The target was a YqcC-like domain-containing protein from Gammaproteobacteria, possibly a single domain of it: MSTKHQQLPLLLNALTTALRASNLWQIEQPSTSALASRQPFCIDTLSFAQWLQFIFIEKMQEMLKKNLALPTQISLCPMAEEAFKEKGNTAAELINVIADIDELLSGKREQHLYVR

The starting binder was an antibody Fv: VH: QVQLVQSGAEVKKPGASVKVSCKASGYTSTISPVSWVRQAPGQGIEWMGWIRPYSGNTNYAQKVQGRVTMTTDRSTSTAYMDLRSLRSDDTAVYYCARPGSKHESGPFNGFAMGVWGQGTTVTVSS VL: DVVMTQSPLSLPVTLGQPASISCRSSQSLEIWVGLTGLNWFQQRPGQSPRRLIYKASDRSSGVPDRFSGSGSGTDFTLKISRVEAEDVGFYYCMQTGERPYTFGGGTKVEIK

The predicted pose of the binder on its target:
Amino acid sequence: MSTKHQQLPLLLNALTTALRASNLWQIEQPSTSALASRQPFCIDTLSFAQWLQFIFIEKMQEMLKKNLALPTQISLCPMAEEAFKEKGNTAAELINVIADIDELLSGKREQHLYVR
Amino acid sequence: QVQLVQSGAEVKKPGASVKVSCKASGYTSTISPVSWVRQAPGQGIEWMGWIRPYSGNTNYAQKVQGRVTMTTDRSTSTAYMDLRSLRSDDTAVYYCARPGSKHESGPFNGFAMGVWGQGTTVTVSS
Amino acid sequence: DVVMTQSPLSLPVTLGQPASISCRSSQSLEIWVGLTGLNWFQQRPGQSPRRLIYKASDRSSGVPDRFSGSGSGTDFTLKISRVEAEDVGFYYCMQTGERPYTFGGGTKVEIK
């Protein structure tokens, strides 16, 4: 079992916690049509926070459960910094967790804001 | 939509440097990379690297690591590629490229190079 | 680095007939579920490259529907259903599955 498979569950938990702490975790699921968007990353139907909650976390957990290969070319942090810019310091921990995920999976940390 | 206009042709001597500009008009994403490639006369296309305009983060191909610097000026929507210690085998047409629309930007870097500049010929001769 | 192998290197074609170009990668180009980092470019004589296909099979805006891409994993194909005179030039595949991004060696399409 790789270091990525061992550490990613912890980071997905931290991501869930950080989304909730930033008031970005929603109880109500988006419509079936929003989740089935044919646009890349559901850009036309979901916010980035919704995509993280309902698409990214769910899929990564499925891949871990099935012991599948994880993506190695990922850069979430630039999108997160743009999407959450109006949150200010409230999003600082969220941005750092997302950067941790980028670093774990791709070996790169493309963080500009709130660097620890 | 997006149009990329590059600076004009350059003639340089070995050991000099060249700085090529790439100005975008229309929609531009500050989080998606601006990529640079080159094509030597009669040869294929070689990827040189990319830069994300907002963060300034770069990724350079090994062959040019240490000789290239990529920068951006967000106020003018212009990307720059500076290649130093020029050699005759740096003679090429240099191209910039960006995603073709905002829908081609995302957390996975699979959509780069949807729109290309017109190219900048750099000739290195003694 | 991911090696991209194109065949044929030269493709003489008859106007109105189909043409097919092959590209093989040294490793899988799957980036994410349903996302393949394989692109096709056309370079007409004297012009900059133009992207035809991304995600292995999606046509870029403004590309005629006579161009189609297919394939997955490591084997990919660009097809032109009916070659026109304007299709003369070089065609390149490029992978974005892993940095550094790499191109195939190119295929010269010419009218015989």
């Amino acid at each position: 079992m790789s270091t990525k498979h061992q550490q990613l569950p912890l980071l997905l938990n931290a991501l869930t916690t950080a989304l909730r702490a930033s008031n970005l975790w929603q109880i109500e699921q988006p419509s079936t049509s929003a989740l089935a968007s044919r646009q890349p990353f559901c850009i036309d139907t979901l916010s980035f926070a919704q995509w993280l909650q309902f698409i990214f976390i769910e899929k990564m957990q499925e891949m871990l459960k099935k012991n599948l290969a994880l993506p190695t070319q990922i850069s979430l942090c630039p999108m997160a910094e743009e999407a959450f810019k109006e949150k200010g310091n409230t999003a600082a921990e969220l941005i750092n967790v997302i950067a941790d995920i980028d670093e774990l999976l791709s070996g790169k940390r493309e963080q500009h804001l709130y660097v620890r | 939509q997006v149009q990329l206009v590059q600076s004009g042709a350059e003639v340089k001597k070995p050991g000099a440097s060249v700085k090529v500009s790439c100005k975008a008009s229309g929609y531009t994403s500050t989080i998606s990379p601006v990529s640079w490639v080159r094509q030597a006369p009669g040869q294929g296309i070689e990827w040189m690297g990319w830069i994300r305009p907002y963060s300034g983060n770069t990724n350079y191909a090994q062959k040019v690591q240490g000789r290239v610097t990529m920068t951006t000026d967000r106020s003018t929507s212009t990307a720059y590629m500076d290649l130093r210690s020029l050699r005759s085998d740096d003679t090429a047409v240099y191209y910039c490229a960006r995603p073709g629309s905002k829908h081609e930007s995302g957390p996975f870097n699979g959509f780069a190079m949807g729109v290309w500049g017109q190219g900048t010929t750099v000739t290195v001769s003694s | 680095d991911v090696v991209m192998t194109q065949s044929p290197l030269s493709l003489p074609v008859t106007l109105g007939q189909p043409a097919s170009i092959s590209c093989r990668s040294s490793q899988s180009l799957e980036i994410w579920v349903g996302l393949t980092g394989l692109n096709w470019f056309q370079q007409r004589p004297g012009q900059s490259p133009r992207r035809l296909i991304y995600k292995a099979s999606d046509r870029s805006s403004g590309v005629p529907d006579r161009f189609s891409g297919s394939g997955s994993g490591t084997d990919f194909t660009l097809k032109i259903s009916r070659v026109e005179a304007e299709d003369v030039g070089f065609y390149y595949c490029m992978q974005t599955g892993e940095r550094p991004y790499t191109f195939g060696g190119g295929t010269k399409v010419e009218i015989k």

Binder residues are marked HC for the heavy chain or LC for the light chain, and unmarked residues belong to the target. Numbering runs sequentially along each chain and follows no antibody scheme. Every structure and every change in binding described here was computed, not measured.

The site combined helices and loops. Phe41, Trp51, Phe56, Met60, Pro71, Ile74, Leu76, Pro78 and Met79 offered nonpolar surface, while a loop near the C-terminus presented Lys108, Glu110 and His112. Each design was made from, and compared with, the best one so far, called the template.

## Design 1: HC position 52

Replacing HC arginine 52 with glutamine likely disfavored complex formation. In CDR-H2, the arginine had formed a salt bridge with Glu110, hydrogen-bonded to Ser75 and lain against Pro78. The variant could not be placed confidently on the target. Glutamine is shorter and uncharged, so loss of the ion pair was a plausible cause. The starting binder remained the template.

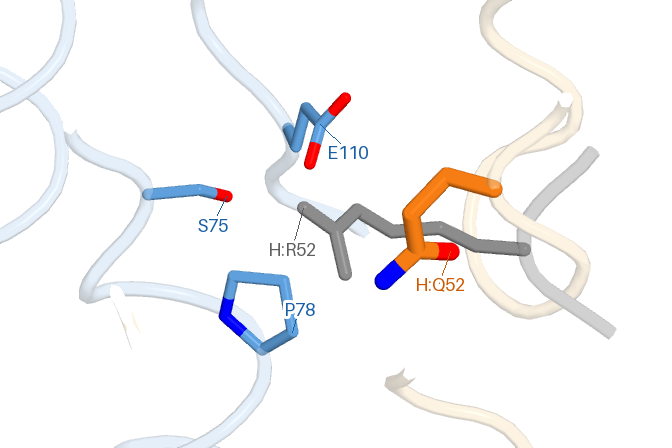
HC arginine 52 to glutamine beside Ser75, Pro78 and Glu110, with the old side chain gray, the new one orange and target residues blue. The close-ups each come from a single predicted structure, whose polar contacts are dashed; the description keeps to bonds found in a majority of the models.

## Design 2: LC position 99

The LC arginine 99 to aspartate variant was predicted to be better able to bind the target. At this CDR-L3 position, a hydrogen bond to Gln73 gave way to a salt bridge with Lys108, and elsewhere HC His103 gained contact with Gln39. Removing a long, positive side chain from the neighborhood of a lysine may have helped, quite apart from the new pairing. This design became the template.

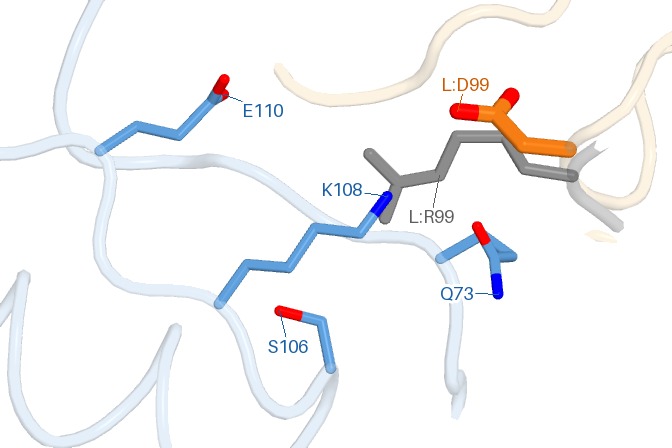
LC arginine 99 to aspartate, with Gln73, Ser106, Lys108 and Glu110.

## Design 3: HC position 55

Compared with the template, HC serine 55 to glycine came out better in predicted binding. Both residues only grazed His112, so the contacts did not account for the gain. Glycine needs little room and allows backbone angles that other residues resist, and either property might have suited this part of CDR-H2. The replacement was carried forward.

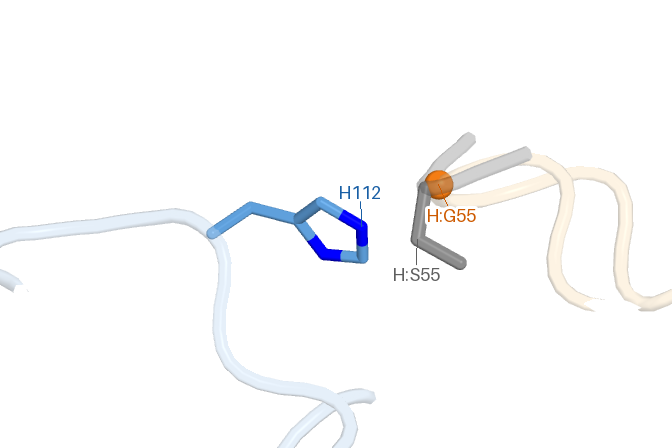
HC serine 55 to glycine, next to His112.

## Design 4: LC position 99

Applied to the template, LC aspartate 99 to threonine was computed to be roughly neutral for binding. In the current model the aspartate made only marginal contact with Gln73 and Lys108, and threonine just reached Gln73. That an uncharged residue did about as well suggested that the earlier gain owed more to losing arginine than to forming a salt bridge. Aspartate was retained.

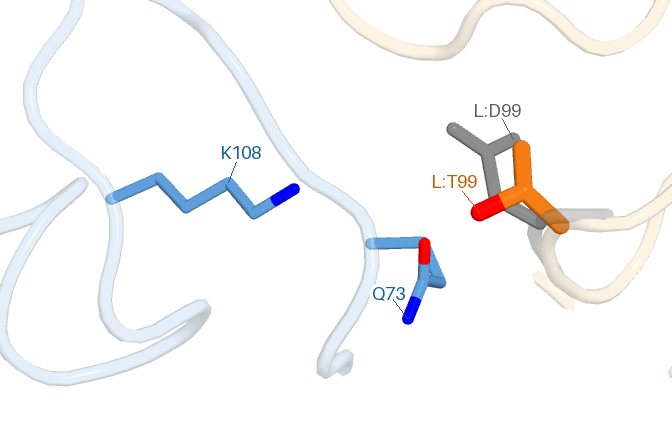
LC aspartate 99 to threonine, near Gln73 and Lys108.

## Design 5: LC position 32

For predicted binding, LC tryptophan 32 to serine was highly detrimental. The indole ring, projecting from CDR-L1, had rested against Trp51, Phe56, Lys59, Met60 and Pro71, and without it no reliable arrangement of the complex emerged. A small polar side chain presumably could not cover so broad and hydrophobic a patch. The template was unchanged.

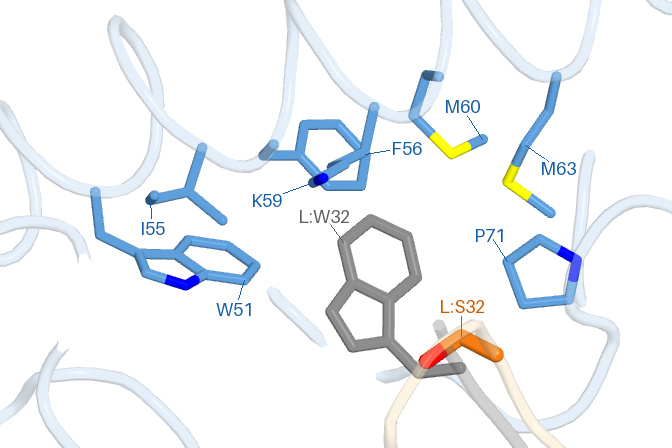
LC tryptophan 32 to serine, with the variant laid onto the earlier pose among Trp51, Phe56, Lys59, Met60 and Pro71.

## Design 6: HC position 104

With HC glutamate 104 changed to aspartate, the modelled hold on the target loosened greatly. The glutamate, in CDR-H3, had only brushed Phe41, and aspartate made no consistent contact. HC Phe111 also lost its packing against Pro40 and Phe41. Since the charge was preserved, the shorter side chain may have altered the loop and displaced that aromatic ring. Glutamate was kept.

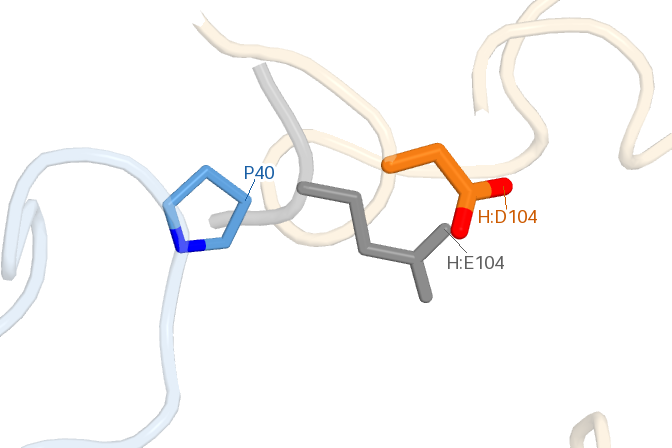
HC glutamate 104 to aspartate, near Pro40.

## Design 7: HC position 55

Replacing HC glycine 55 with valine likely disfavored complex formation by a wide margin. Glycine had sat at the edge of His112, whereas the valine variant had no dependable bound structure. Valine branches close to the backbone and could have crowded or strained the loop, consistent with the earlier preference for glycine over serine. The replacement was dropped.

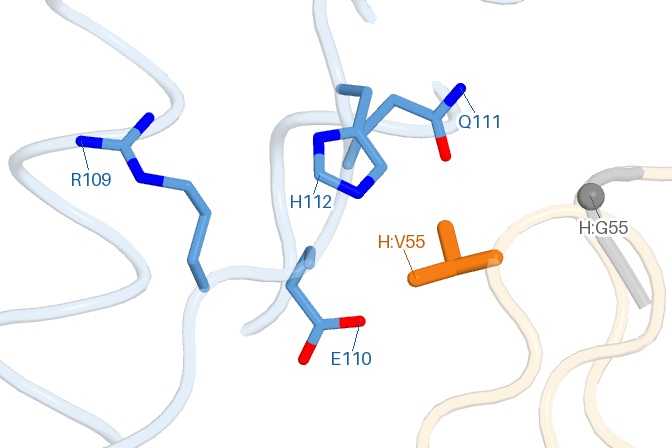
HC glycine 55 to valine, facing Arg109, Glu110, Gln111 and His112.

## Design 8: LC position 60

The LC serine 60 to aspartate variant was expected to bind the target better. Neither residue at this CDR-L2 position made lasting contact with the target, although HC Phe108 gained packing against Pro71. Any benefit was presumably indirect, and the contacts did not reveal how it arose. This design became the template.

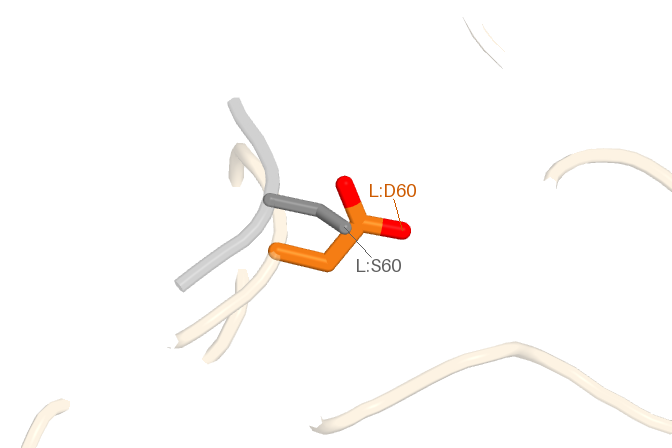
LC serine 60 to aspartate, with no target residue close enough to be drawn.

## Design 9: LC position 32

Against the new template, LC tryptophan 32 to methionine was far worse in predicted binding. Tryptophan had contacted Phe56, Lys59, Met60 and Pro71. Methionine touched Lys59 and Met63, and the binder sat differently on the target. Taken with the serine variant, this suggested that the patch needed a large, flat ring, for which a flexible hydrophobic chain was no substitute. Tryptophan stayed.

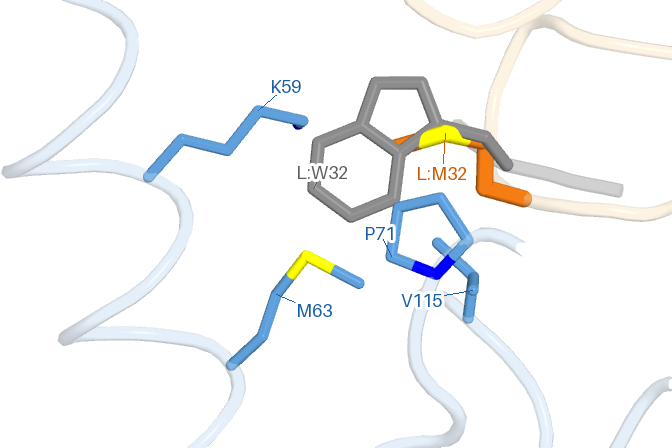
LC tryptophan 32 to methionine, with the old binder laid onto the new pose beside Lys59, Met63, Pro71 and Val115.

## Design 10: HC position 55

In the prediction, HC glycine 55 to histidine strongly disfavored binding. Where glycine had scarcely reached His112, histidine packed against it and hydrogen-bonded to Glu81. However, HC Tyr54 lost contact with Pro78, and HC Phe108 with Pro71. The added bulk apparently made local contacts at the expense of the surrounding fit. The template kept its glycine.

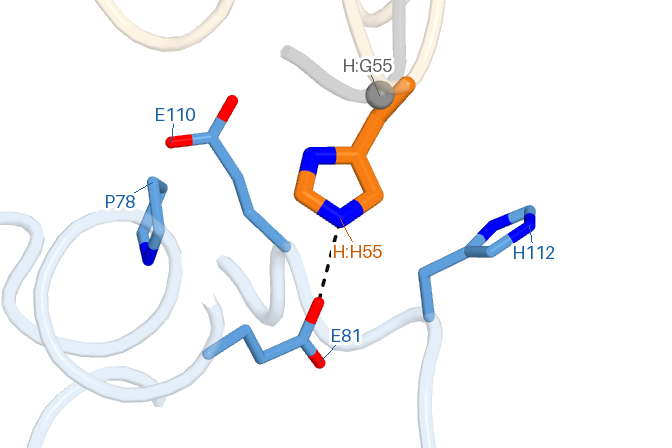
HC glycine 55 to histidine, with Pro78, Glu81, Glu110 and His112.

## Design 11: LC position 35

LC leucine 35 to tyrosine was computed to be very detrimental to binding. This CDR-L1 leucine had packed against Phe41, and with tyrosine the binder's position became uncertain. Phe41 was also contacted by CDR-H3, so there may have been too little space for a longer, rigid ring with a polar tip. Leucine was retained.

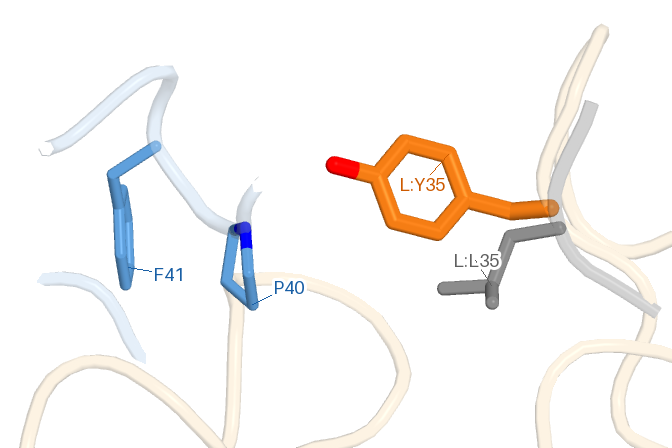
LC leucine 35 to tyrosine, beside Pro40 and Phe41.

## Design 12: HC position 107

With HC proline 107 changed to tyrosine, the predicted grip on the target weakened sharply. The proline had nestled among Phe41, Trp51, Leu76 and Met79 while its backbone hydrogen-bonded to that of Ser75. The variant gave no trustworthy model of the complex. Tyrosine probably overfilled this hydrophobic space, and it also lacked the ring constraint with which proline could shape CDR-H3. The template stood.

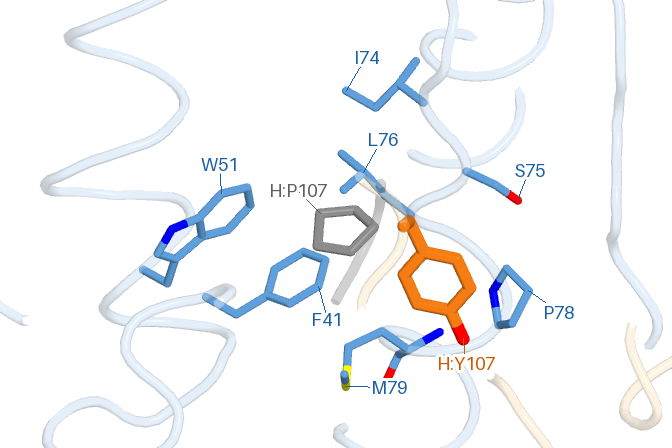
HC proline 107 to tyrosine, among Phe41, Trp51, Ser75, Leu76 and Met79.

## Design 13: LC position 31

Replacing LC isoleucine 31 with valine likely made complex formation much less favorable. The isoleucine's faint contact with Pro71 disappeared, and the binder shifted. HC Arg52 exchanged its salt bridge with Glu110 for one with Asp102 and left Pro78. HC Ile31 lost Met79, while HC Tyr54 gained Cys77. The lost Pro71 contact seemed too small to explain all this, but the isoleucine may have supported CDR-L1 beside LC Trp32. It was kept.

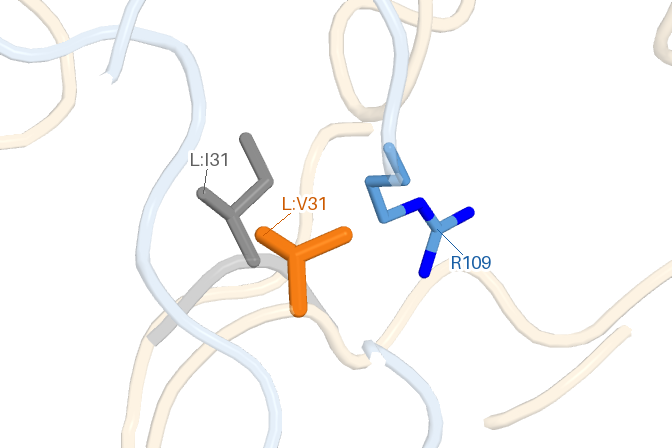
LC isoleucine 31 to valine, with the old binder laid onto the new pose and Arg109 drawn.

## Design 14: HC position 57

The HC asparagine 57 to leucine variant was predicted to be far less able to bind the target. The CDR-H2 asparagine had lain against Glu110 and hydrogen-bonded to His112, and the variant yielded no convincing bound arrangement. Leucine is similar in size but its side chain cannot form hydrogen bonds, which probably made it a poor match for this polar loop. The replacement was not adopted.

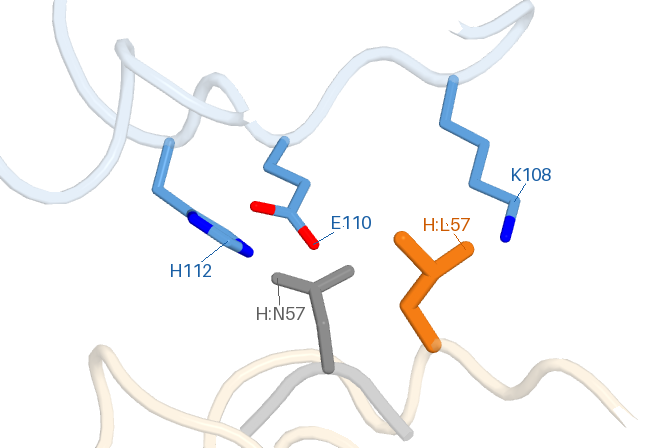
HC asparagine 57 to leucine, near Lys108, Glu110 and His112.

## Design 15: HC position 55

Relative to the template, HC glycine 55 to serine was worse in predicted binding. Restoring the original serine turned a glancing contact with His112 into packing and a backbone hydrogen bond. Yet HC Asn57 lost its own hydrogen bond to His112, and HC Tyr54 lost Pro78. Even a small side chain seemed to disturb its neighbors, though serine cost less than valine or histidine. Glycine remained.

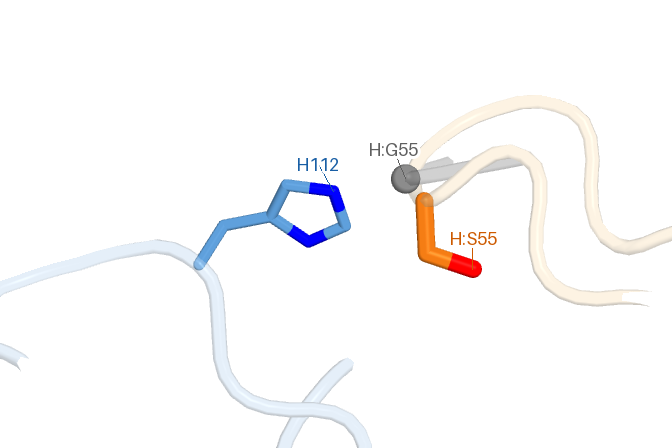
HC glycine 55 to serine, next to His112.

## The resulting binder

The best binder was design 8, which combined LC arginine 99 to aspartate, HC serine 55 to glycine and LC serine 60 to aspartate. Its interface was modelled with confidence, and its predicted binding was far better than that of the starting Fv.

Its sequence was: VH: QVQLVQSGAEVKKPGASVKVSCKASGYTSTISPVSWVRQAPGQGIEWMGWIRPYGGNTNYAQKVQGRVTMTTDRSTSTAYMDLRSLRSDDTAVYYCARPGSKHESGPFNGFAMGVWGQGTTVTVSS VL: DVVMTQSPLSLPVTLGQPASISCRSSQSLEIWVGLTGLNWFQQRPGQSPRRLIYKASDRDSGVPDRFSGSGSGTDFTLKISRVEAEDVGFYYCMQTGEDPYTFGGGTKVEIK

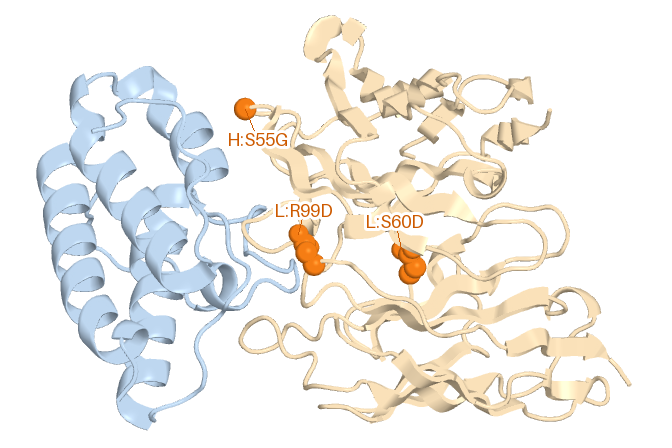
The whole final complex, with the target pale blue, the binder pale orange and the side chains that differ from the start shown as orange spheres.

The predictions favored a closely fitted hydrophobic center: a broad aromatic ring at LC 32 against Phe56, Met60 and Pro71, a compact proline at HC 107 among Phe41, Trp51, Leu76 and Met79, and leucine at LC 35 against Phe41. HC Phe108 and HC Phe111 added packing around Phe41, although neither was varied. Along the polar edge, the models preferred a long positive side chain at HC 52 for Glu110, a hydrogen-bonding amide at HC 57 for His112, and glycine at HC 55. They also favored aspartate or threonine over arginine at LC 99, and aspartate at LC 60.

The changes to avoid, by these predictions, were shrinking LC Trp32, putting tyrosine into the packed positions LC 35 and HC 107, adding a side chain at HC 55, and removing the charge at HC 52 or the polarity at HC 57. Shortening HC Glu104 or LC Ile31 by a single carbon was also strongly disfavored, even though both scarcely touched the target.